Target, a KTSC domain-containing protein from Alphaproteobacteria: MPSTSIRKTEYDPDSKTLSVWFVASGKRYEFENVPPDIYAEFRAAFAKGRYFNDHIRNHFRYRLVPTDDR

Starting nanobody: QVQLQESGGGLVMTGGSLRLSCAVSGRTFSSYSYAWFRQAPGKEREFVSGMGAISGRTYSADSVKDRFTISRDKTKNTVYLQMNSLKPEDTAVYYCAALAVSKASDYSGEDAADYWGQGTQVTVSS

Here is the predicted structure of the unmutated complex.
């Protein structure tokens, strides 16, 4: 099974930035320039991890977001 | 209200093909994401294949990838599942599911359908 269980998503339509928090790692990744229609389909997906792997992973630039909050 | 009615199930030999249909009535067909799920005896219902509401991007479980294809016909308000190269492991009750795009959540773990069909039995014999 892929380790793509997703805990939470957030999307900023102005910057087209999609944040995804993964259950296994606890880490947040930001994906750049994600079109609103992809986000809308992802939000309404019956299997978000599968949709992510097929249409988001390896389709957009991304970065790991540091989680150091004080 | 949305109503979903599956059909096209039956008995088929290993290696055979079936096409399942899910007739959608009630509300605007294009306002929903659709998917097929299946449940074998004694097992949990599992995701098979889904299709997005807007562009129709498809996504499928690894076990059925390259063998099953979800599609739709907007003129008939019908969602299909073409099942090829069937195996005994594919034996299950197959369910059509719908989720309103307007009710979708940004939070992970909420893949629950708003509506389910009654299911259609597919039995693959060796």
């Amino acid at each position: 099974m892929p380790s793509t269980s997703i805990r939470k998503t957030e999307y900023d339509p102005d910057s087209k930035t999609l944040s995804v928090w993964f259950v296994a790692s606890g880490k947040r990744y930001e994906f750049e320039n994600v079109p609103p229609d992809i986000y809308a389909e992802f939000r309404a997906a019956f299997a978000k991890g599968r949709y992510f792997n097929d249409h988001i992973r390896n389709h957009f630039r991304y970065r790991l977001v540091p989680t150091d909050d004080r | 209200q949305v109503q979903l009615q599956e059909s096209g199930g039956g008995l088929v030999m290993t290696g055979g093909s079936l096409r399942l249909s899910c007739a959608v009535s009630g509300r605007t067909f294009s306002s929903y994401s659709y998917a097929w799920f299946r449940q074998a005896p004694g097992k949990e219902r599992e995701f098979v294949s889904g299709m997005g509401a807007i562009s129709g991007r498809t996504y499928s479980a690894d076990s059925v990838k390259d063998r099953f294809t979800i599609s739709r016909d907007k003129t008939k308000n019908t969602v299909y599942l073409q099942m090829n190269s069937l195996k005994p492991e594919d034996t299950a009750v197959y369910y059509c599911a719908a989720l309103a795009v307007s009710k979708a959540s940004d939070y992970s773990g909420e893949d629950a359908a708003d509506y389910w069909g009654q299911g259609t039995q597919v039995t693959v014999s060796s």

The site centers on the target's helical stretch from Asp37 to His55, broken by a loop at Ala45, Phe46 and Ala47. The nanobody's CDR2 lies along Glu41, Tyr51 and His55, while framework, CDR1 and CDR3 residues surround target Phe46. Numbering is sequential along each chain, not an antibody scheme. All structures here are modelled, and every outcome is computed from them rather than measured. Each mutant alters the nanobody and is compared with the parent sequence, meaning the best design so far.

The first mutant has valine in place of Ile54, proline in place of Arg57 and phenylalanine in place of Tyr59. Predicted affinity is far lower, and the model cannot place the complex reliably. Proline cannot make Arg57's salt bridges to target Asp37 and Glu41, and phenylalanine lacks the hydroxyl that Tyr59 offers the target's Phe46 backbone. Either could matter.

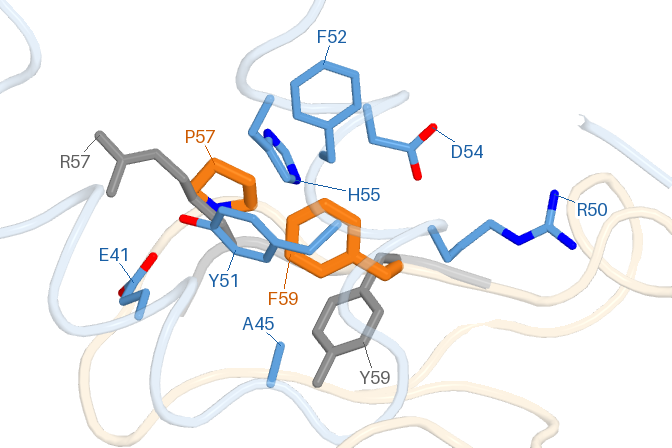
Pro57 and Phe59, laid onto the parent's pose near target Glu41, Arg50 and Tyr51, with old side chains gray, new ones orange and target residues blue. Throughout, dashed lines are the polar contacts of just the one model drawn; the text goes by what most predictions agree on, which may be fewer bonds.

Valine in place of Gly52, threonine in place of Ser55 and phenylalanine in place of Arg57 give a large predicted loss, with no dependable pose. In the parent, Ser55 and Arg57 both bond to target Glu41, and Gly52 grazes it, so all three changes could disturb one small patch.

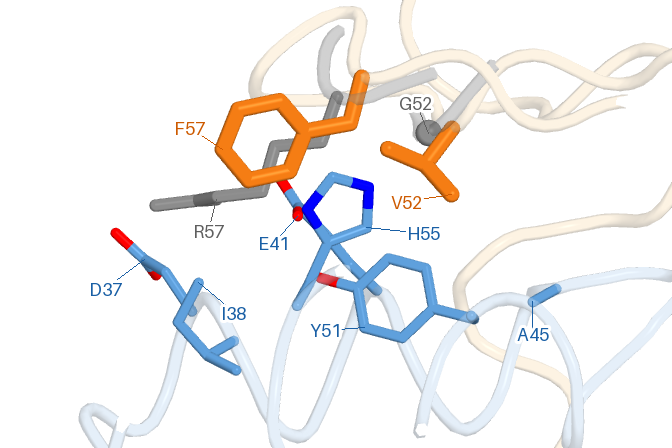
Phe57 and Val52 with target Asp37, Glu41, Tyr51 and His55.

With lysine in place of Tyr34, isoleucine in place of Ser55 and arginine in place of Leu99, the predicted effect is positive. Ile55 trades serine's side-chain hydrogen bond for packing against target Asp37, Ile38 and Glu41, while keeping the backbone bond to Glu41. Arg57 loses both salt bridges, so they appear dispensable. Arg99 still rests on target Phe46, which Lys34 hardly reaches. The added nonpolar contact may explain the gain, and all three changes enter the parent sequence.

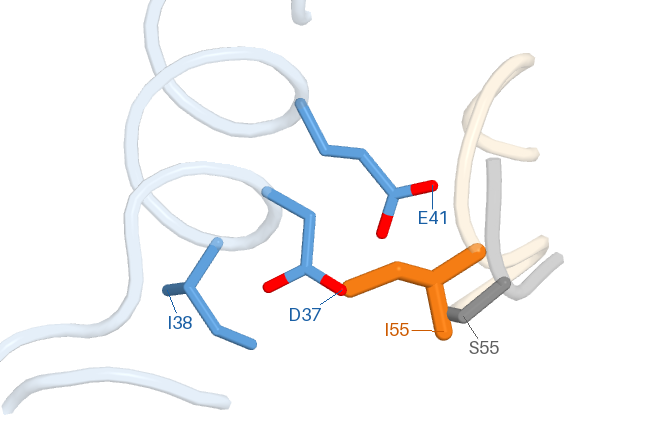
Isoleucine in place of Ser55, with target Asp37, Ile38 and Glu41.

Next come phenylalanine in place of Ile54, lysine in place of Ala98 and phenylalanine in place of Arg99, and predicted affinity is much lower. No trustworthy pose emerges. The parent's Ile54 sits against target Ala40 and Glu41, and the other two border target Phe46, so crowding is possible at either spot.

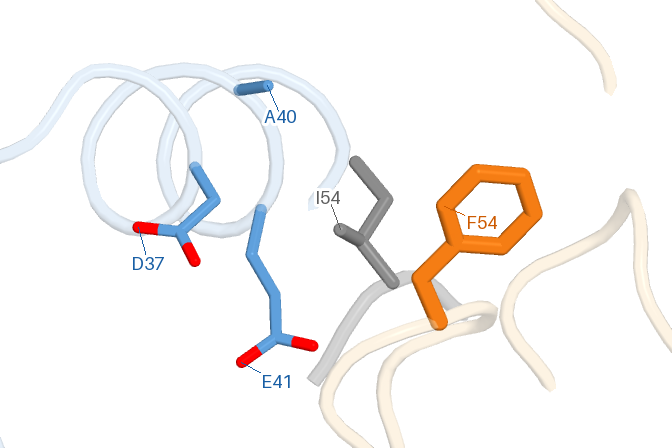
Phe54, laid onto the parent's pose beside target Asp37, Ala40 and Glu41.

Histidine in place of Gly52 plus leucine in place of Ser108 has a strongly negative predicted effect. The pose is uncertain, but leucine cannot reproduce Ser108's hydrogen bond to the target's Ile6 backbone, and histidine puts a ring where there was no side chain.

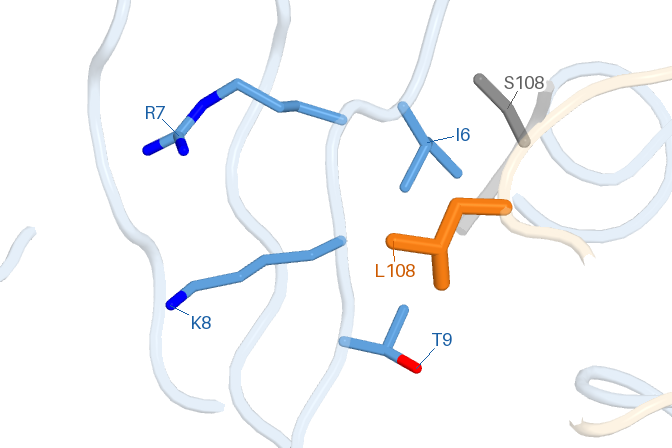
Leucine in place of Ser108, near target Ile6, Arg7, Lys8 and Thr9.

Glycine in place of Ile55 with tyrosine in place of Arg57 gives a predicted loss. Tyr57 keeps arginine's packing on target Ile38, Tyr51 and His55, though not its backbone bond to Glu41. Gly55 retains its own backbone bond but gives up all of isoleucine's packing, a plausible cost.

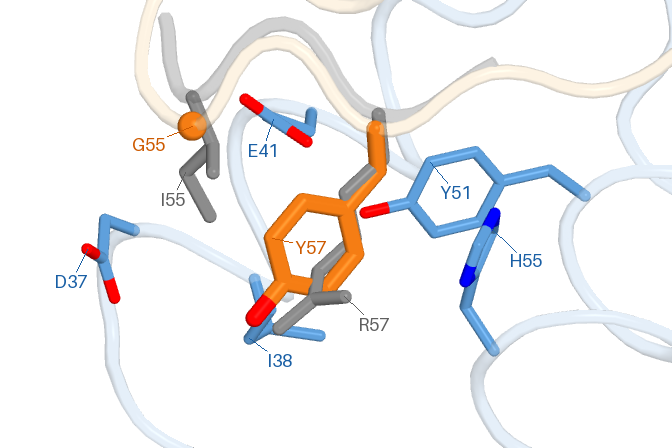
Tyr57 and Gly55 with target Asp37, Ile38, Glu41, Tyr51 and His55.

Tyrosine in place of Arg57, now paired with aspartate in place of Ser108, gives a predicted gain. Tyr57 lies against target Tyr51 and His55 and keeps the backbone bond to Glu41. Asp108 exchanges serine's hydrogen bond to target Ile6 for one to the backbone of Lys48, whose positive charge may also suit it. Tyrosine is evidently acceptable here, which points toward Gly55 as the previous mutant's problem. Both changes are carried forward.

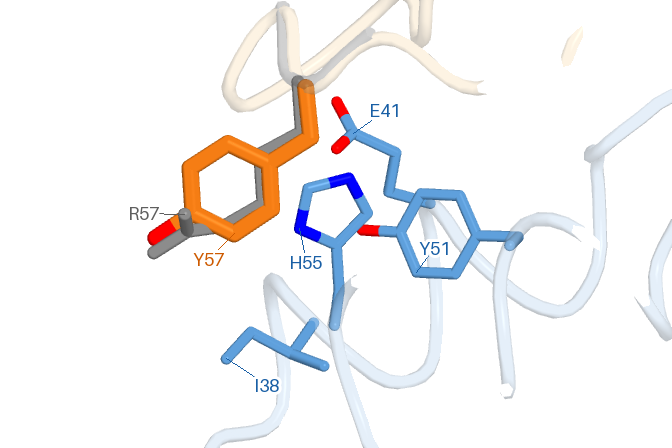
Tyrosine in place of Arg57, with target Ile38, Glu41, Tyr51 and His55.

For alanine in place of Gly52, leucine in place of Ile54 and histidine in place of Tyr57, predicted affinity is far lower. Ala52 and His57 both contact target Glu41, but His57 leaves Tyr51, and Leu54 only brushes the helix that isoleucine packed against. Ile55 also loses target Ile38, suggesting that CDR2 sits less snugly.

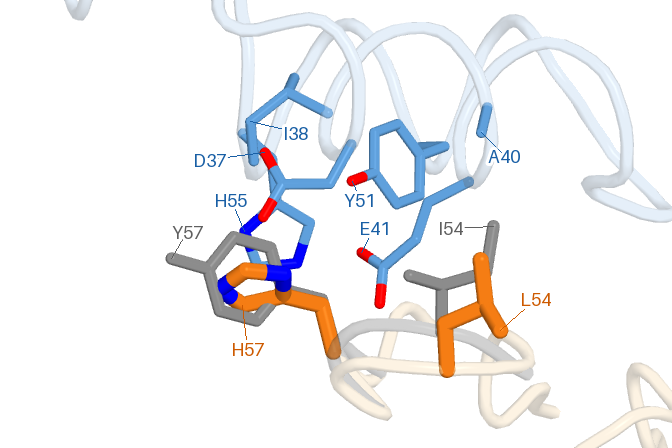
His57 and Leu54 with target Asp37, Ala40, Glu41, Tyr51 and His55.

Another mutant combines tyrosine in place of Ser33, lysine in place of Thr58, tryptophan in place of Tyr59 and aspartate in place of Tyr107. The predicted loss is large, and the binding mode is unresolved. Ser33 and Tyr59 normally hydrogen-bond to the target backbone at Ala44 and Phe46, where bulkier replacements may not fit.

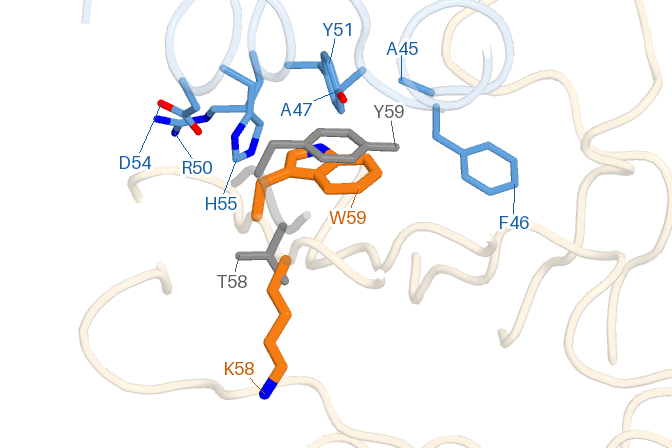
Trp59 and Lys58 near target Phe46, Arg50, Tyr51 and His55.

The predicted effect of arginine in place of Gly52, phenylalanine in place of Val101 and proline in place of Ser105 is sharply negative. Without a credible pose, the cause is unclear. Two changes add bulk near target Glu41 and Ala44, while proline constrains a backbone that hydrogen-bonds to target Lys48.

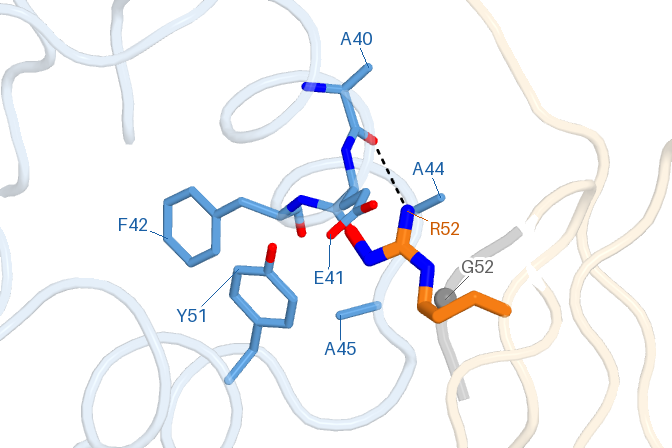
Arginine in place of Gly52, near target Glu41, Ala44, Ala45 and Tyr51.

Serine in place of Thr28, aspartate in place of Ser30, arginine in place of Lys103 and arginine in place of Tyr107 make predicted affinity higher. The first three have no consistent target contact. Arg107 drops tyrosine's packing on target Lys8 but keeps the backbone bond to Lys48. Nearby, Asp108 gains a hydrogen bond to target Ala47 and Arg99 reaches Ala44, while Asp106 loses contacts with Thr9 and Tyr39. These mixed shifts don't clearly explain the gain. All four changes join the parent sequence.

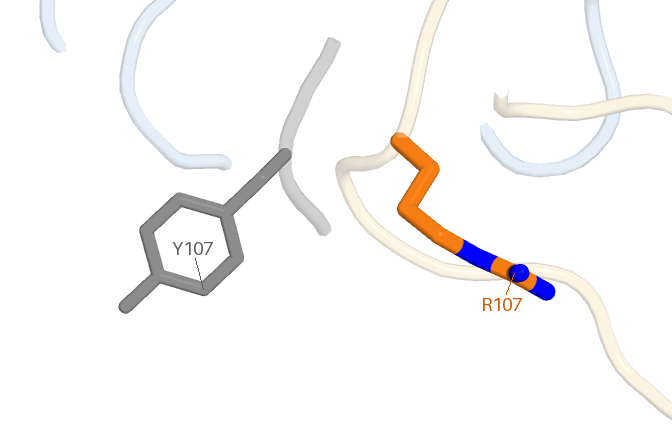
Arginine in place of Tyr107, with the old binder laid onto the new pose and no target residue close enough to draw.

Leucine in place of Gly52 with lysine in place of Arg99 brings a large predicted loss. Lys99 reproduces arginine's contacts, so suspicion falls on Leu52. It packs against target Glu41, Ala45 and Tyr51, but Ile54 and Ile55 both lose target Asp37, as though the added side chain pushes CDR2 away.

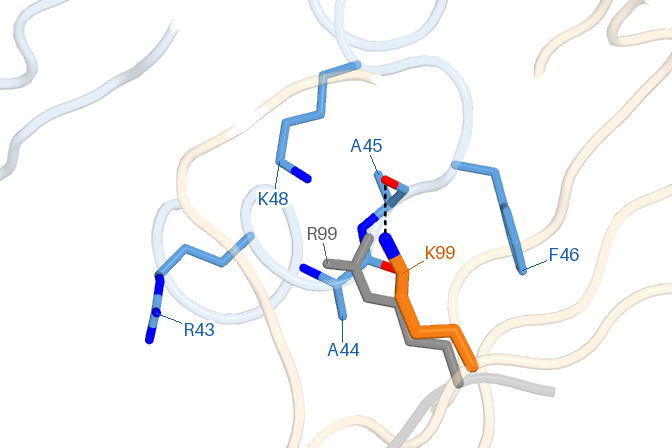
Lysine in place of Arg99, with target Ala44, Ala45, Phe46 and Lys48.

With arginine in place of Ala53, histidine in place of Tyr59, alanine in place of Arg99 and phenylalanine in place of Ser105, predicted affinity is much lower. His59 keeps tyrosine's packing but misses the target's Phe46 backbone, and Ala99 loses the hydrogen bond to target Ala45. Arg53 remains peripheral. Phe105 trades its backbone bond to target Lys48 for broad packing, which apparently cannot compensate.

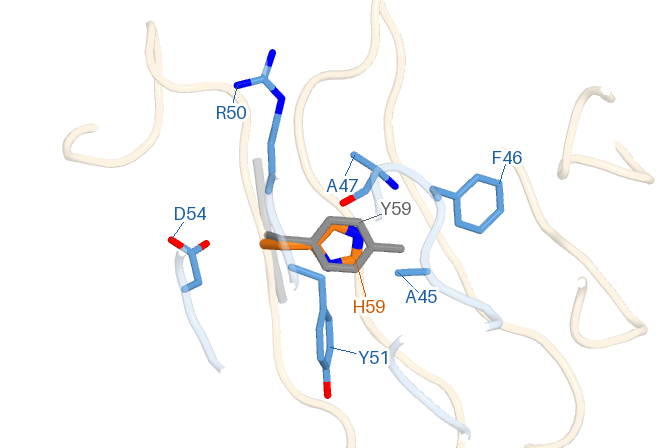
Histidine in place of Tyr59, with target Ala45, Phe46, Ala47, Arg50 and Tyr51.

Glutamate in place of both Tyr59 and Ala98 has a strongly negative predicted effect. Glu59 touches target Arg50 and Tyr51 without forming a salt bridge, and loses the contacts with Ala45, Phe46 and Ala47. Glu98 scarcely meets the target, though its charge could carry a separate cost.

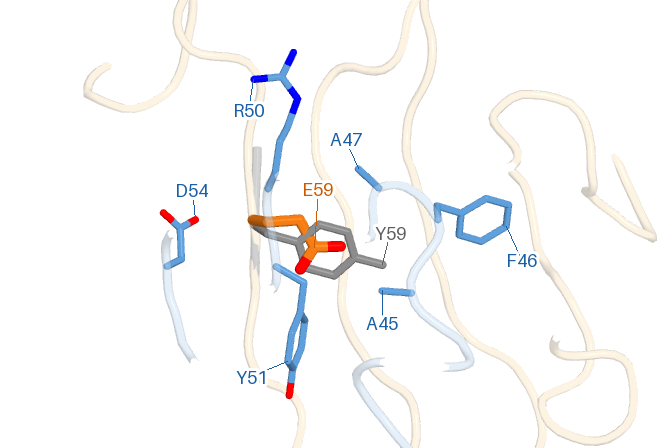
Glutamate in place of Tyr59, with target Ala45, Phe46, Ala47, Arg50 and Tyr51.

Tyrosine in place of Lys34, arginine in place of Gly52, valine in place of Tyr57 and lysine in place of Arg107 produce a large predicted loss. Contacts at 34 and 107 are unchanged. Val57 loses the backbone bond to target Glu41, and as Arg52 presses on that residue, Ile54 loses target Asp37 and Ala40, echoing the Leu52 mutant.

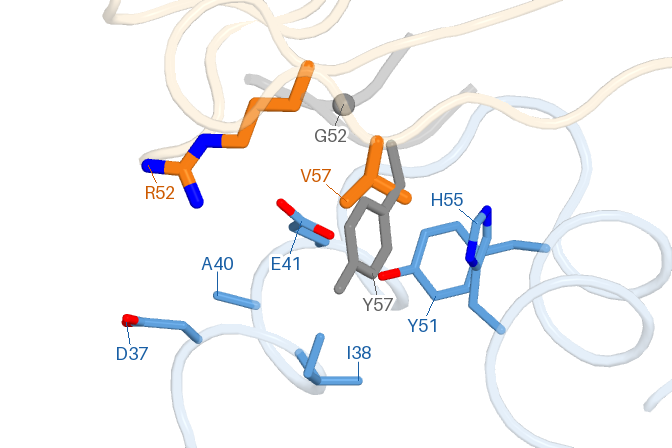
Val57 and Arg52 with target Asp37, Ala40, Glu41, Tyr51 and His55.

Phenylalanine in place of Ala53, asparagine in place of Ala104 and arginine in place of Ser105 leave predicted affinity about the same. Phe53 adds packing on target Ala40, Glu41 and Ala44, while positions 104 and 105 lose their backbone bonds to target Arg43 and Lys48. The effects may cancel, and the parent sequence stays.

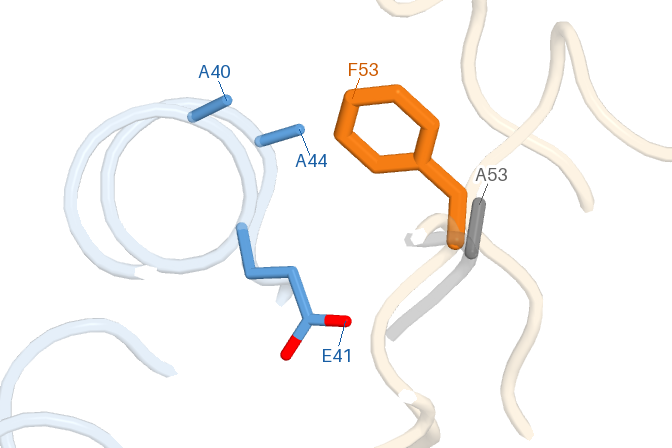
Phenylalanine in place of Ala53, with target Ala40, Glu41 and Ala44.

For isoleucine in place of Thr58 and arginine in place of Tyr59, the predicted effect is strongly negative. Ile58 loses the backbone bond to target His55. Arg59 preserves the hydrogen bond to target Phe46 but not the packing on Ala45 and Ala47, and it brings a positive charge beside target Arg50. That bond alone seems insufficient.

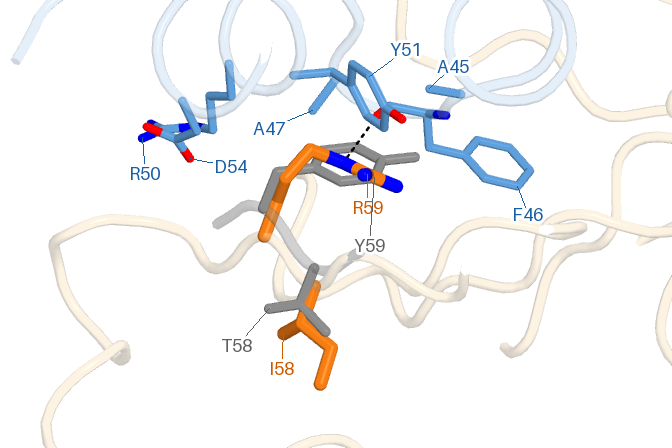
Arg59 and Ile58 with target Ala45, Phe46, Ala47, Arg50 and Tyr51.

The best design carries Ser28, Asp30, Lys34, Ile55, Tyr57, Arg99, Arg103, Arg107 and Asp108. Its modelled interface is confident, and its predicted affinity is far higher than the starting nanobody's: QVQLQESGGGLVMTGGSLRLSCAVSGRSFDSYSKAWFRQAPGKEREFVSGMGAIIGYTYSADSVKDRFTISRDKTKNTVYLQMNSLKPEDTAVYYCAARAVSRASDRDGEDAADYWGQGTQVTVSS

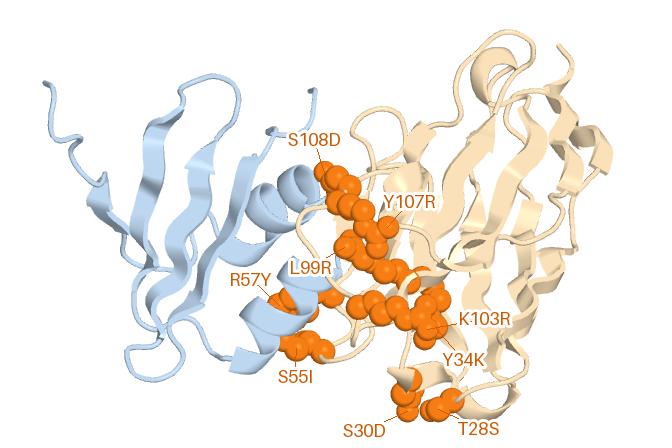
The final complex, target pale blue and nanobody pale orange, with side chains that differ from the start as orange spheres.

The predictions favor a nanobody that encloses target Phe46 with aromatic Phe37 and Phe47, small Ala35 and Ala97, and the long side chain of Arg99. Along the target's Asp37 to Glu41 stretch, they favor isoleucines at 54 and 55, with CDR2 backbone bonds to Glu41. Salt bridges there seem optional, and tyrosine at 57 suits target Tyr51 and His55. CDR3 does well with Asp108 bonding to the target backbone at Ala47 and Lys48. Framework Asp62 and Lys65 pair with target Arg50 and Asp54, though neither was varied.

The predictions argue most consistently against adding a side chain at Gly52 or replacing Tyr59, which supplies both ring packing and a hydrogen bond to the target loop. Every such mutant shows a large predicted loss, although each also carries other changes. Extra packing is best avoided when it displaces neighboring contacts or costs backbone hydrogen bonds.